Target, the Rieske 2Fe-2S domain-containing protein from an Actinomycetota bacterium: MDEANQDILACSVNELKDAGKYILNYCGEEIVLFWNQGEIKVINNICIHKKRKLSQGFILQNRVVCPGHQWAFNLDSGYCRERDRTQQIYQSRIENEKVIIEFIKPDPIDLPNCDKTI
Starting binder, a minibinder of 88 residues: QEFTDLEIRMLAAAYQAFQQQGEMPTEEQVEAGFIKFLAEEKGGSKAAVKAAAAQLAAMSPRRRRLLLRVFRRYYRQSPGYQRFLRRQ

Rieske domains typically hold an iron-sulfur cluster between two cysteines and two histidines. The surface that concerns us combines strands and loops. F58, L60 and V65 of the target offer greasy surface, and Q56, G57, Q61, C66, P67, H69 and Q70 lie around them. To one side sits a charged cluster: R63, R81, E82 and R83.

The binder meets this surface mostly with helix 1. Its I8, L11, A12 and Y15 cover the greasy part, with Y74 of helix 4 helping at F58 and L60. D5 forms salt bridges with the target's R63 and R81, and R9 forms one with E82 while its side chain hydrogen-bonds to the backbone of Q70. Q16 hydrogen-bonds to the backbone of Q56 and touches P67. On helix 2, F37 and E41 reach Q70 and R83. In the loop at the start of the chain, the backbones of Q1 and F3 hydrogen-bond to the target.

Everything here, structures and binding outcomes alike, is estimated by computation; none of it has been measured. Each mutant is compared with the current lead, and replaces it only if it is predicted to bind better.

We begin at the start of helix 1, with the double substitution D5→E/L6→R. This mutant is predicted to bind much worse. In the lead, D5 pairs with the target's R63 and R81, while L6 only grazes E82. The mutant yields no reliable modelled placement, so its new contacts can't be read. Glutamate keeps the negative charge of aspartate, so loss of charge at position 5 can't be the reason, but the two substitutions can't be separated.

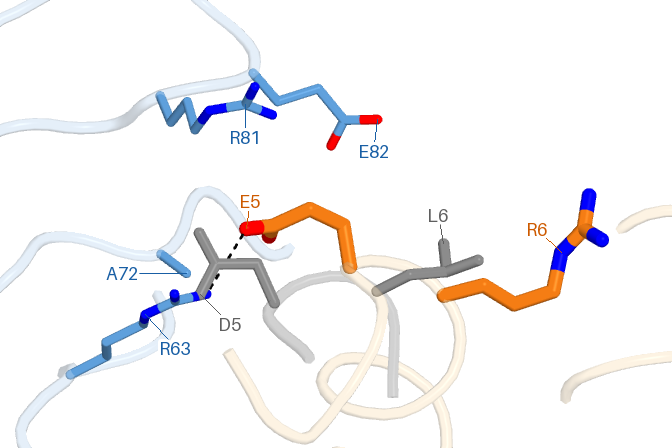
D5→E/L6→R in close-up near the target's R63, A72, R81 and E82, with the old side chains gray, the new ones orange and the target's residues blue. Each close-up shows one of several predicted models, with close polar atoms joined by dashes; the text counts only contacts that most of the models share.

Further along helix 1, the substitution is Y15→A. It is predicted to strongly destabilize the complex. Y15 lays an aromatic ring against the target's F58. Alanine still touches F58, but with far less surface, and the neighboring L11 loses its own contact there. The likely reason is simply lost nonpolar cover over an exposed aromatic residue.

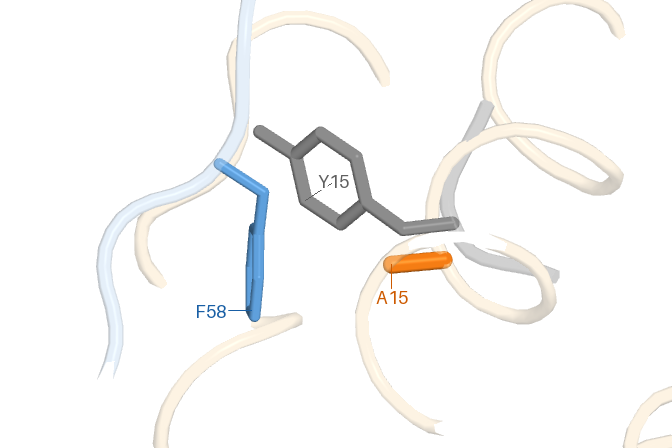
Y15→A in close-up, beside the target's F58.

One residue on, we have Q16→V. The mutant is expected to be a much weaker binder. Q16 uses its side chain to hydrogen-bond to the backbone of the target's Q56, and it also rests on P67. Valine can't make that hydrogen bond, and it is probably too small to offer much cover in return. The model settles on no dependable position for this mutant, so that remains an inference.

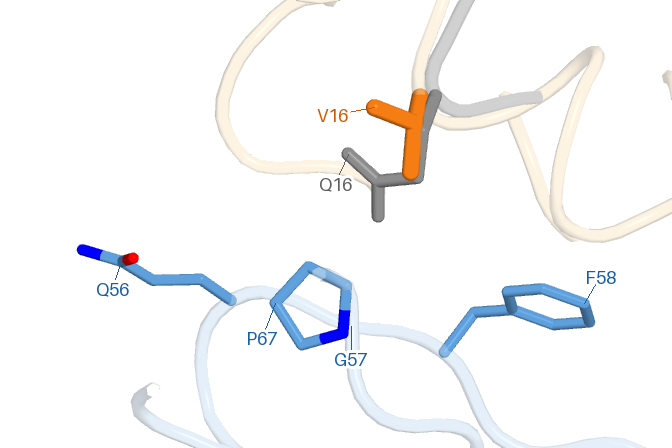
Q16→V in close-up, near the target's Q56, G57, F58 and P67.

At the very start of the chain, the substitution is Q1→Y. It is predicted to be about neutral. The backbone hydrogen bond from Q1 to the target's Q61 disappears, and the tyrosine only brushes Q61, while the binder's I8 picks up a contact with that same residue. The gain may offset the loss. A neutral result is no reason to switch, so the current lead still has Q1.

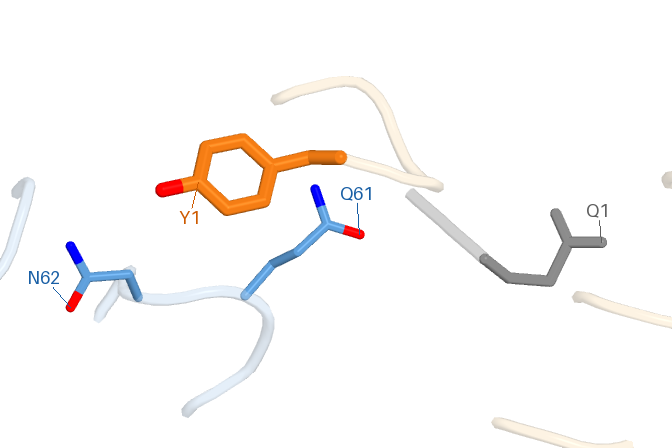
Q1→Y in close-up, with the old binder laid onto the new pose, near the target's Q61 and N62.

Over on helix 2, consider E41→Q. The mutant is predicted to bind worse. E41 has the target's E82 nearby, which is unfavorable, but it also forms a salt bridge with R83. Glutamine is almost the same size and carries no charge, and it keeps no steady contact with the target. The lost attraction to R83 probably outweighs any relief from E82.

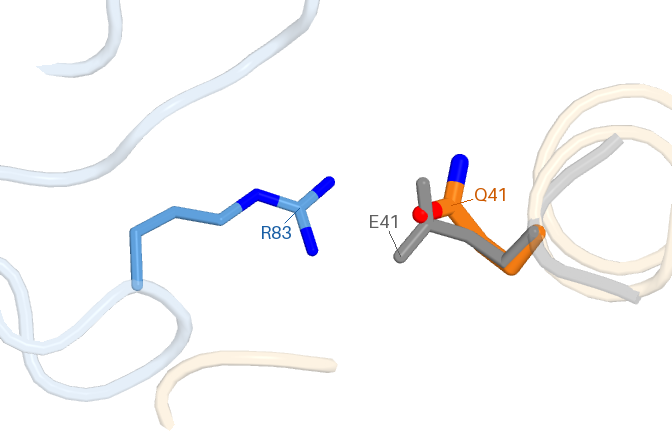
E41→Q in close-up, beside the target's R83.

Back at position 16, the substitution is now Q16→E. This one is predicted to be deleterious, though less severely than valine was. Glutamate still touches the target's P67, but the side-chain hydrogen bond to the backbone of Q56 is gone. A likely reason is that the new negative charge finds no partner in this largely uncharged corner.

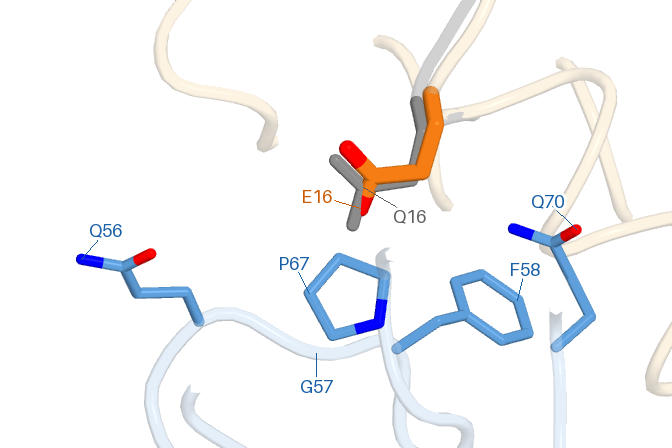
Q16→E in close-up, near the target's Q56, G57, F58, P67 and Q70.

On the same helix, the next mutant carries A13→S. It is expected to be a weaker binder. Both alanine and serine sit against the target's Q70, so the listed contact does not change. The substitution adds one small polar group and gains no hydrogen bond to the target. The contacts themselves don't explain the loss.

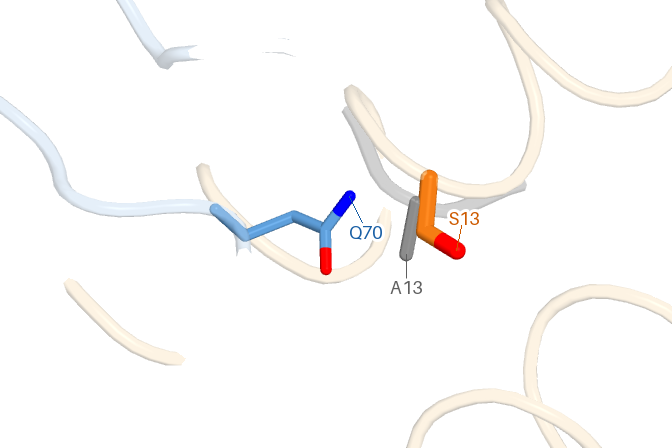
A13→S in close-up, beside the target's Q70.

Position 6 returns, this time alone, as L6→Y. The mutant is predicted to bind much worse. Leucine only skims the target's E82, and so does tyrosine. Nothing in the contacts accounts for so large a drop. What we can say is that a position with little target contact is not automatically free to change.

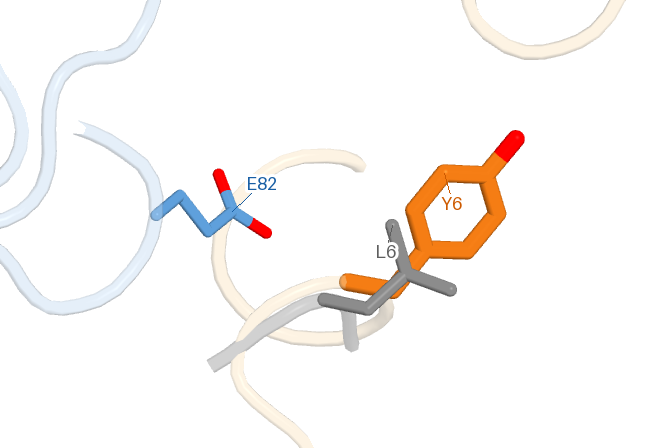
L6→Y in close-up, beside the target's E82.

In the middle of helix 1 comes A12→E. It is predicted to destabilize the complex severely. A12 nestles against the target's F58 and V65, both nonpolar. Glutamate is larger and charged, and the model no longer finds a trustworthy arrangement. The plain inference is that this spot suits neither the added bulk nor the charge.

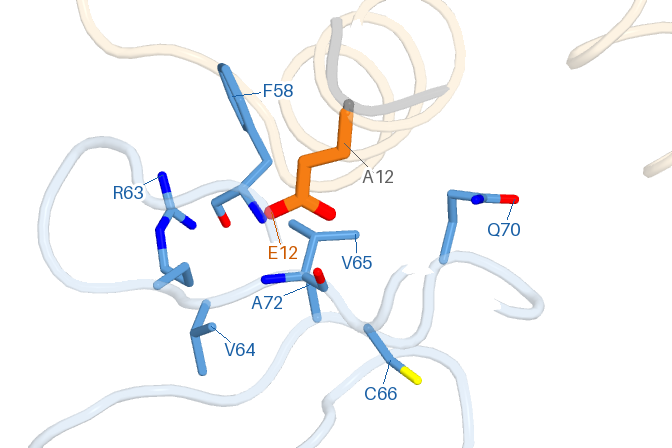
A12→E in close-up, laid onto the earlier design's pose, near the target's F58, R63, V64, V65, C66, Q70 and A72.

We return to helix 2 for F37→H. This mutant is expected to be a much weaker binder. F37 covers the target's Q70 with a large, nonpolar ring. Histidine is also a ring, but a smaller and more polar one, and its placement can't be modelled with confidence. Being aromatic is apparently not enough here.

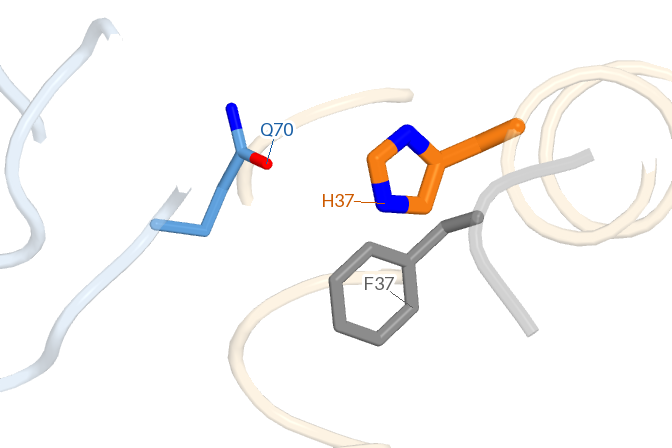
F37→H in close-up, beside the target's Q70.

The same position also gives us F37→V. Again the prediction is much worse binding. Valine is nonpolar, as phenylalanine is, but much smaller, and again no dependable pose emerges. Taken with histidine, this suggests that position 37 needs both size and greasiness to cover the target's Q70.

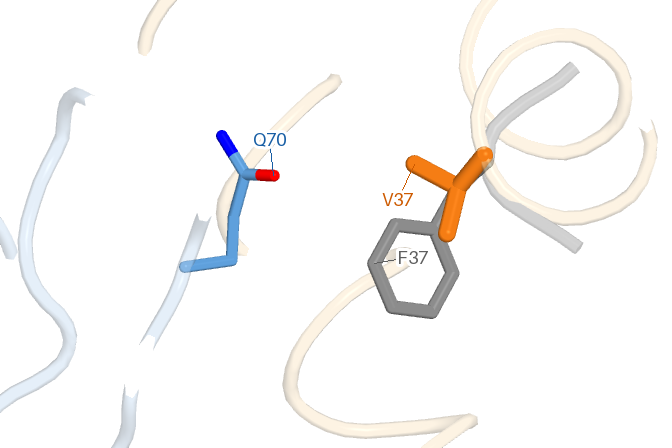
F37→V in close-up, beside the target's Q70.

Now to helix 1 and I8→E. The substitution is predicted to be strongly deleterious. In the lead, I8 sits on the target's L60, a nonpolar partner for a nonpolar side chain. Glutamate brings a charge to that contact, and the modelled complex loses its definition. A charged group facing L60 is the likely problem, even with R63 in the neighborhood.

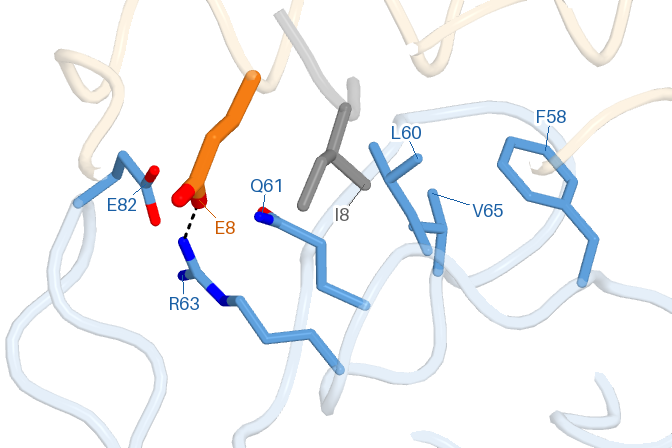
I8→E in close-up, near the target's F58, L60, Q61, R63, V65 and E82.

Position 8 can be asked a gentler question, with I8→L. This mutant, too, is predicted to bind much worse. Leucine has the same number of atoms as isoleucine and is just as greasy, so polarity can't be the reason. With no reliable pose, the contacts can't supply one. The difference that remains is the shape of the side chain, and perhaps the surface around L60 is sensitive to it.

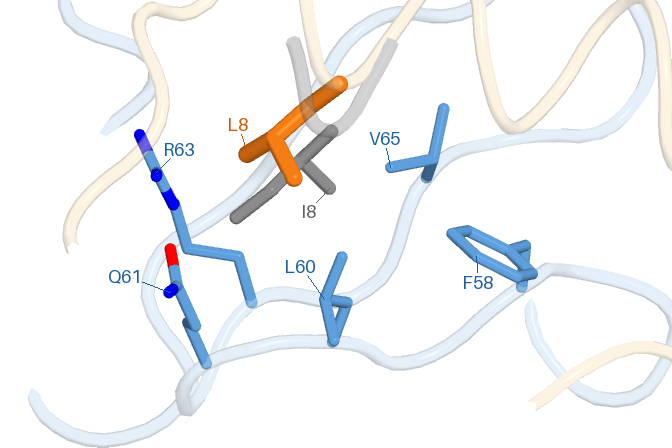
I8→L in close-up, near the target's F58, L60, Q61, R63 and V65.

In the loop before helix 1, the substitution is F3→L. The mutant is predicted to bind worse. The backbone hydrogen bonds from position 3 to the target's Q61 and R63 survive, and so does the contact with Q61, but the one with L60 is lost. Elsewhere, the side chain of Q16 trades its hydrogen bond to the backbone of Q56 for one to Q70. The smaller, non-aromatic side chain probably gives less cover.

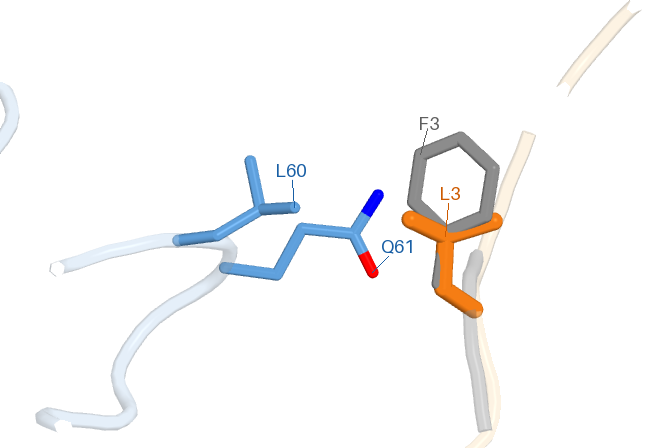
F3→L in close-up, near the target's L60 and Q61.

At position 11 of helix 1, we have L11→I. The mutant is predicted to bind better, and it becomes the current lead. Both side chains rest on the target's F58, and both are nonpolar and equal in size. The listed contacts therefore don't tell us where the gain comes from. From here on, the lead carries I11.

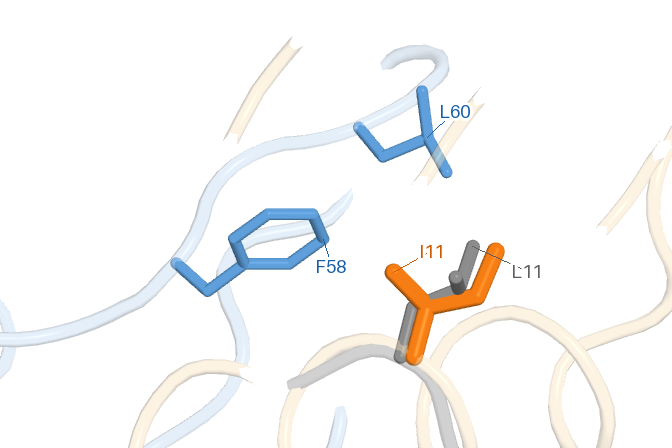
L11→I in close-up, near the target's F58 and L60.

The next mutant combines I11→V/F37→S. It is predicted to be a much weaker binder. V11 touches both F58 and L60 of the target, and S37 forms a hydrogen bond with Q70 where the phenylalanine ring had been. Meanwhile I8 loses L60, and R9 loses both its hydrogen bond to the backbone of Q70 and its contact with A72. New contacts from D5 to E82 and from A12 to Q70, plus a hydrogen bond from Q16 to Q70, don't make up for this. The pair can't be untangled, though the loss of a large nonpolar group at 37 would fit what histidine and valine did there.

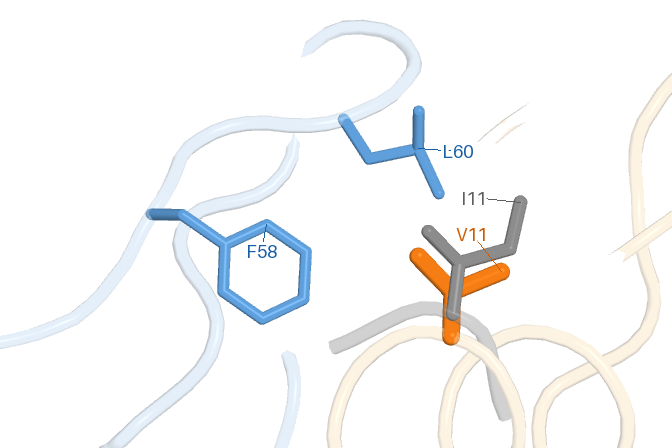
I11→V in close-up, near the target's F58 and L60.

Position 16 comes up once more, with Q16→F. This mutant is predicted to bind better and takes over as the current lead, now with I11 and F16. The old glutamine had its hydrogen bond to the backbone of Q56 and its contact with P67. Phenylalanine gives up the hydrogen bond and spreads across G57, F58, C66, P67 and Q70 of the target. Broad aromatic cover probably more than repays the lost bond, something neither the small valine nor the charged glutamate could do.

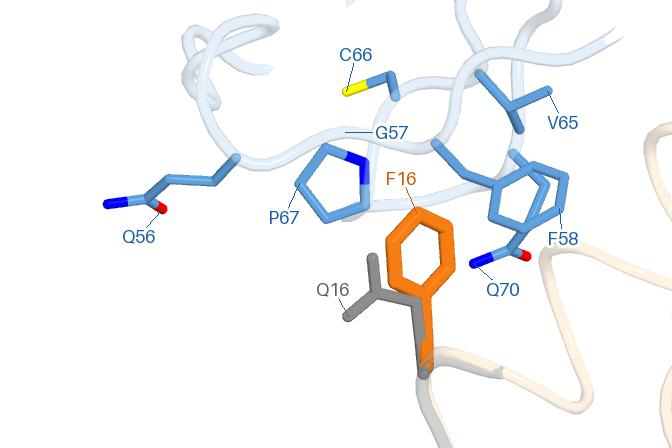
Q16→F in close-up, near the target's Q56, G57, F58, V65, C66, P67 and Q70.

Next is a pair far apart in the sequence, E2→M/V70→I, in the first loop and in helix 4. It is predicted to stabilize the complex, and both substitutions join the lead. Position 2 merely grazes the target's Q61 before and after. At position 70, valine sits against L60, while isoleucine hardly reaches it. I8 gains a contact with Q61, and Q1 loses its backbone hydrogen bond to that residue, a bond whose loss was also tolerated in the Q1→Y mutant. These contacts don't clearly explain the improvement, and neither substitution can claim it alone.

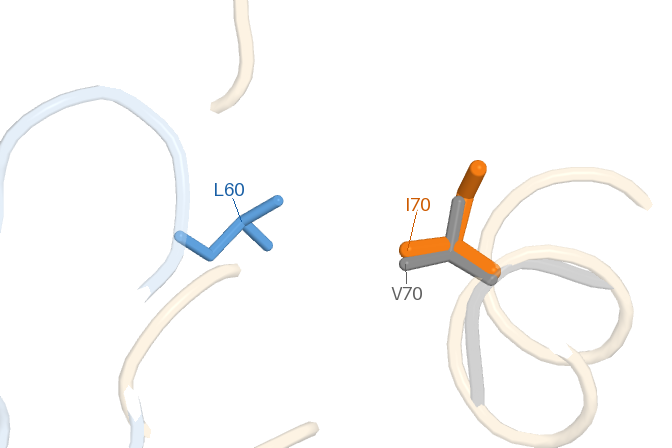
V70→I in close-up, beside the target's L60.

Then comes another double mutant, F3→P/F37→S. It is predicted to bind much worse. In the lead, F3 touches the target's Q61 and hydrogen-bonds to it through its backbone, while F37 covers Q70. Proline has no backbone N–H to give to a hydrogen bond, and serine is small and polar. Either change could hurt, but the model offers no reliable pose and the two were made together, so the blame stays shared.

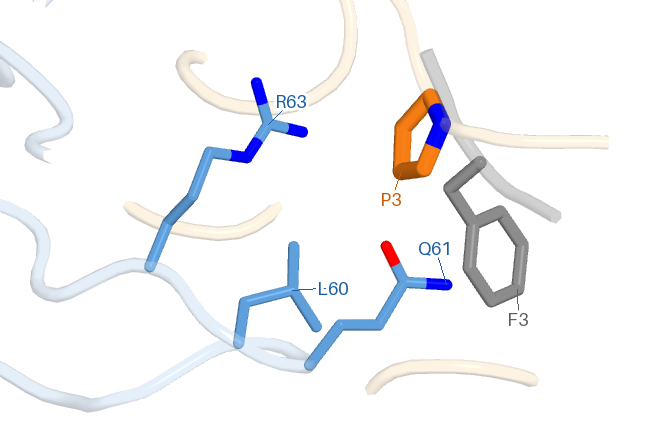
F3→P in close-up, near the target's L60, Q61 and R63.

That leaves the lead with E2→M, L11→I, Q16→F and V70→I as the best design overall, and it is predicted to bind much better than the starting binder.

Final binder: QMFTDLEIRMIAAAYFAFQQQGEMPTEEQVEAGFIKFLAEEKGGSKAAVKAAAAQLAAMSPRRRRLLLRIFRRYYRQSPGYQRFLRRQ

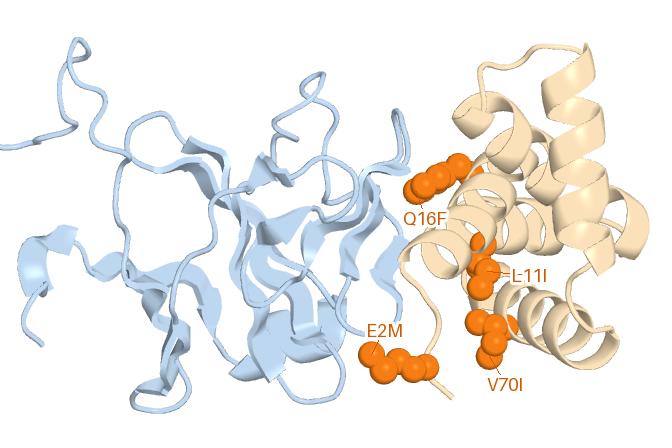
The whole final complex, with the target pale blue, the binder pale orange, and the side chains that differ from the start shown as orange spheres.

So what does this target want from a binder? The predictions favor a helix that lays a nonpolar face over F58, L60 and V65 of the target. In the final model, I8, I11, A12, Y15 and F16 do that work, with Y74 supporting from helix 4. Position 8 favors isoleucine specifically, since even leucine is predicted to fail. Position 11 favors isoleucine over leucine; valine there was seen only alongside a change at 37, so it remains unjudged. Position 12 should stay small and uncharged, and position 13 is best left as alanine. Position 15 needs more than alanine can offer, and tyrosine provides it.

Position 16 is the clearest lesson in trading one kind of contact for another. A large aromatic side chain is predicted to beat a hydrogen-bonding one, while a small or charged one does worse than either. Position 37 likewise favors phenylalanine, which covers Q70; histidine and valine each fail alone, and serine appears only in failing pairs.

Around this greasy center, charges should match. E41 opposite R83 is worth keeping, as its neutral mutant shows. D5 facing R63, and R9 facing E82, look sensible on the same grounds, but D5 was changed only together with L6, and R9 never was. In the loop, phenylalanine at position 3 is favored over leucine, while position 1 seems tolerant.

What to avoid, then, is charge against F58, L60 or V65, and shrinking the large side chains that cover F58 and Q70. Take care as well with quiet positions such as L6, where a change that barely alters the contacts is still predicted to cost a great deal.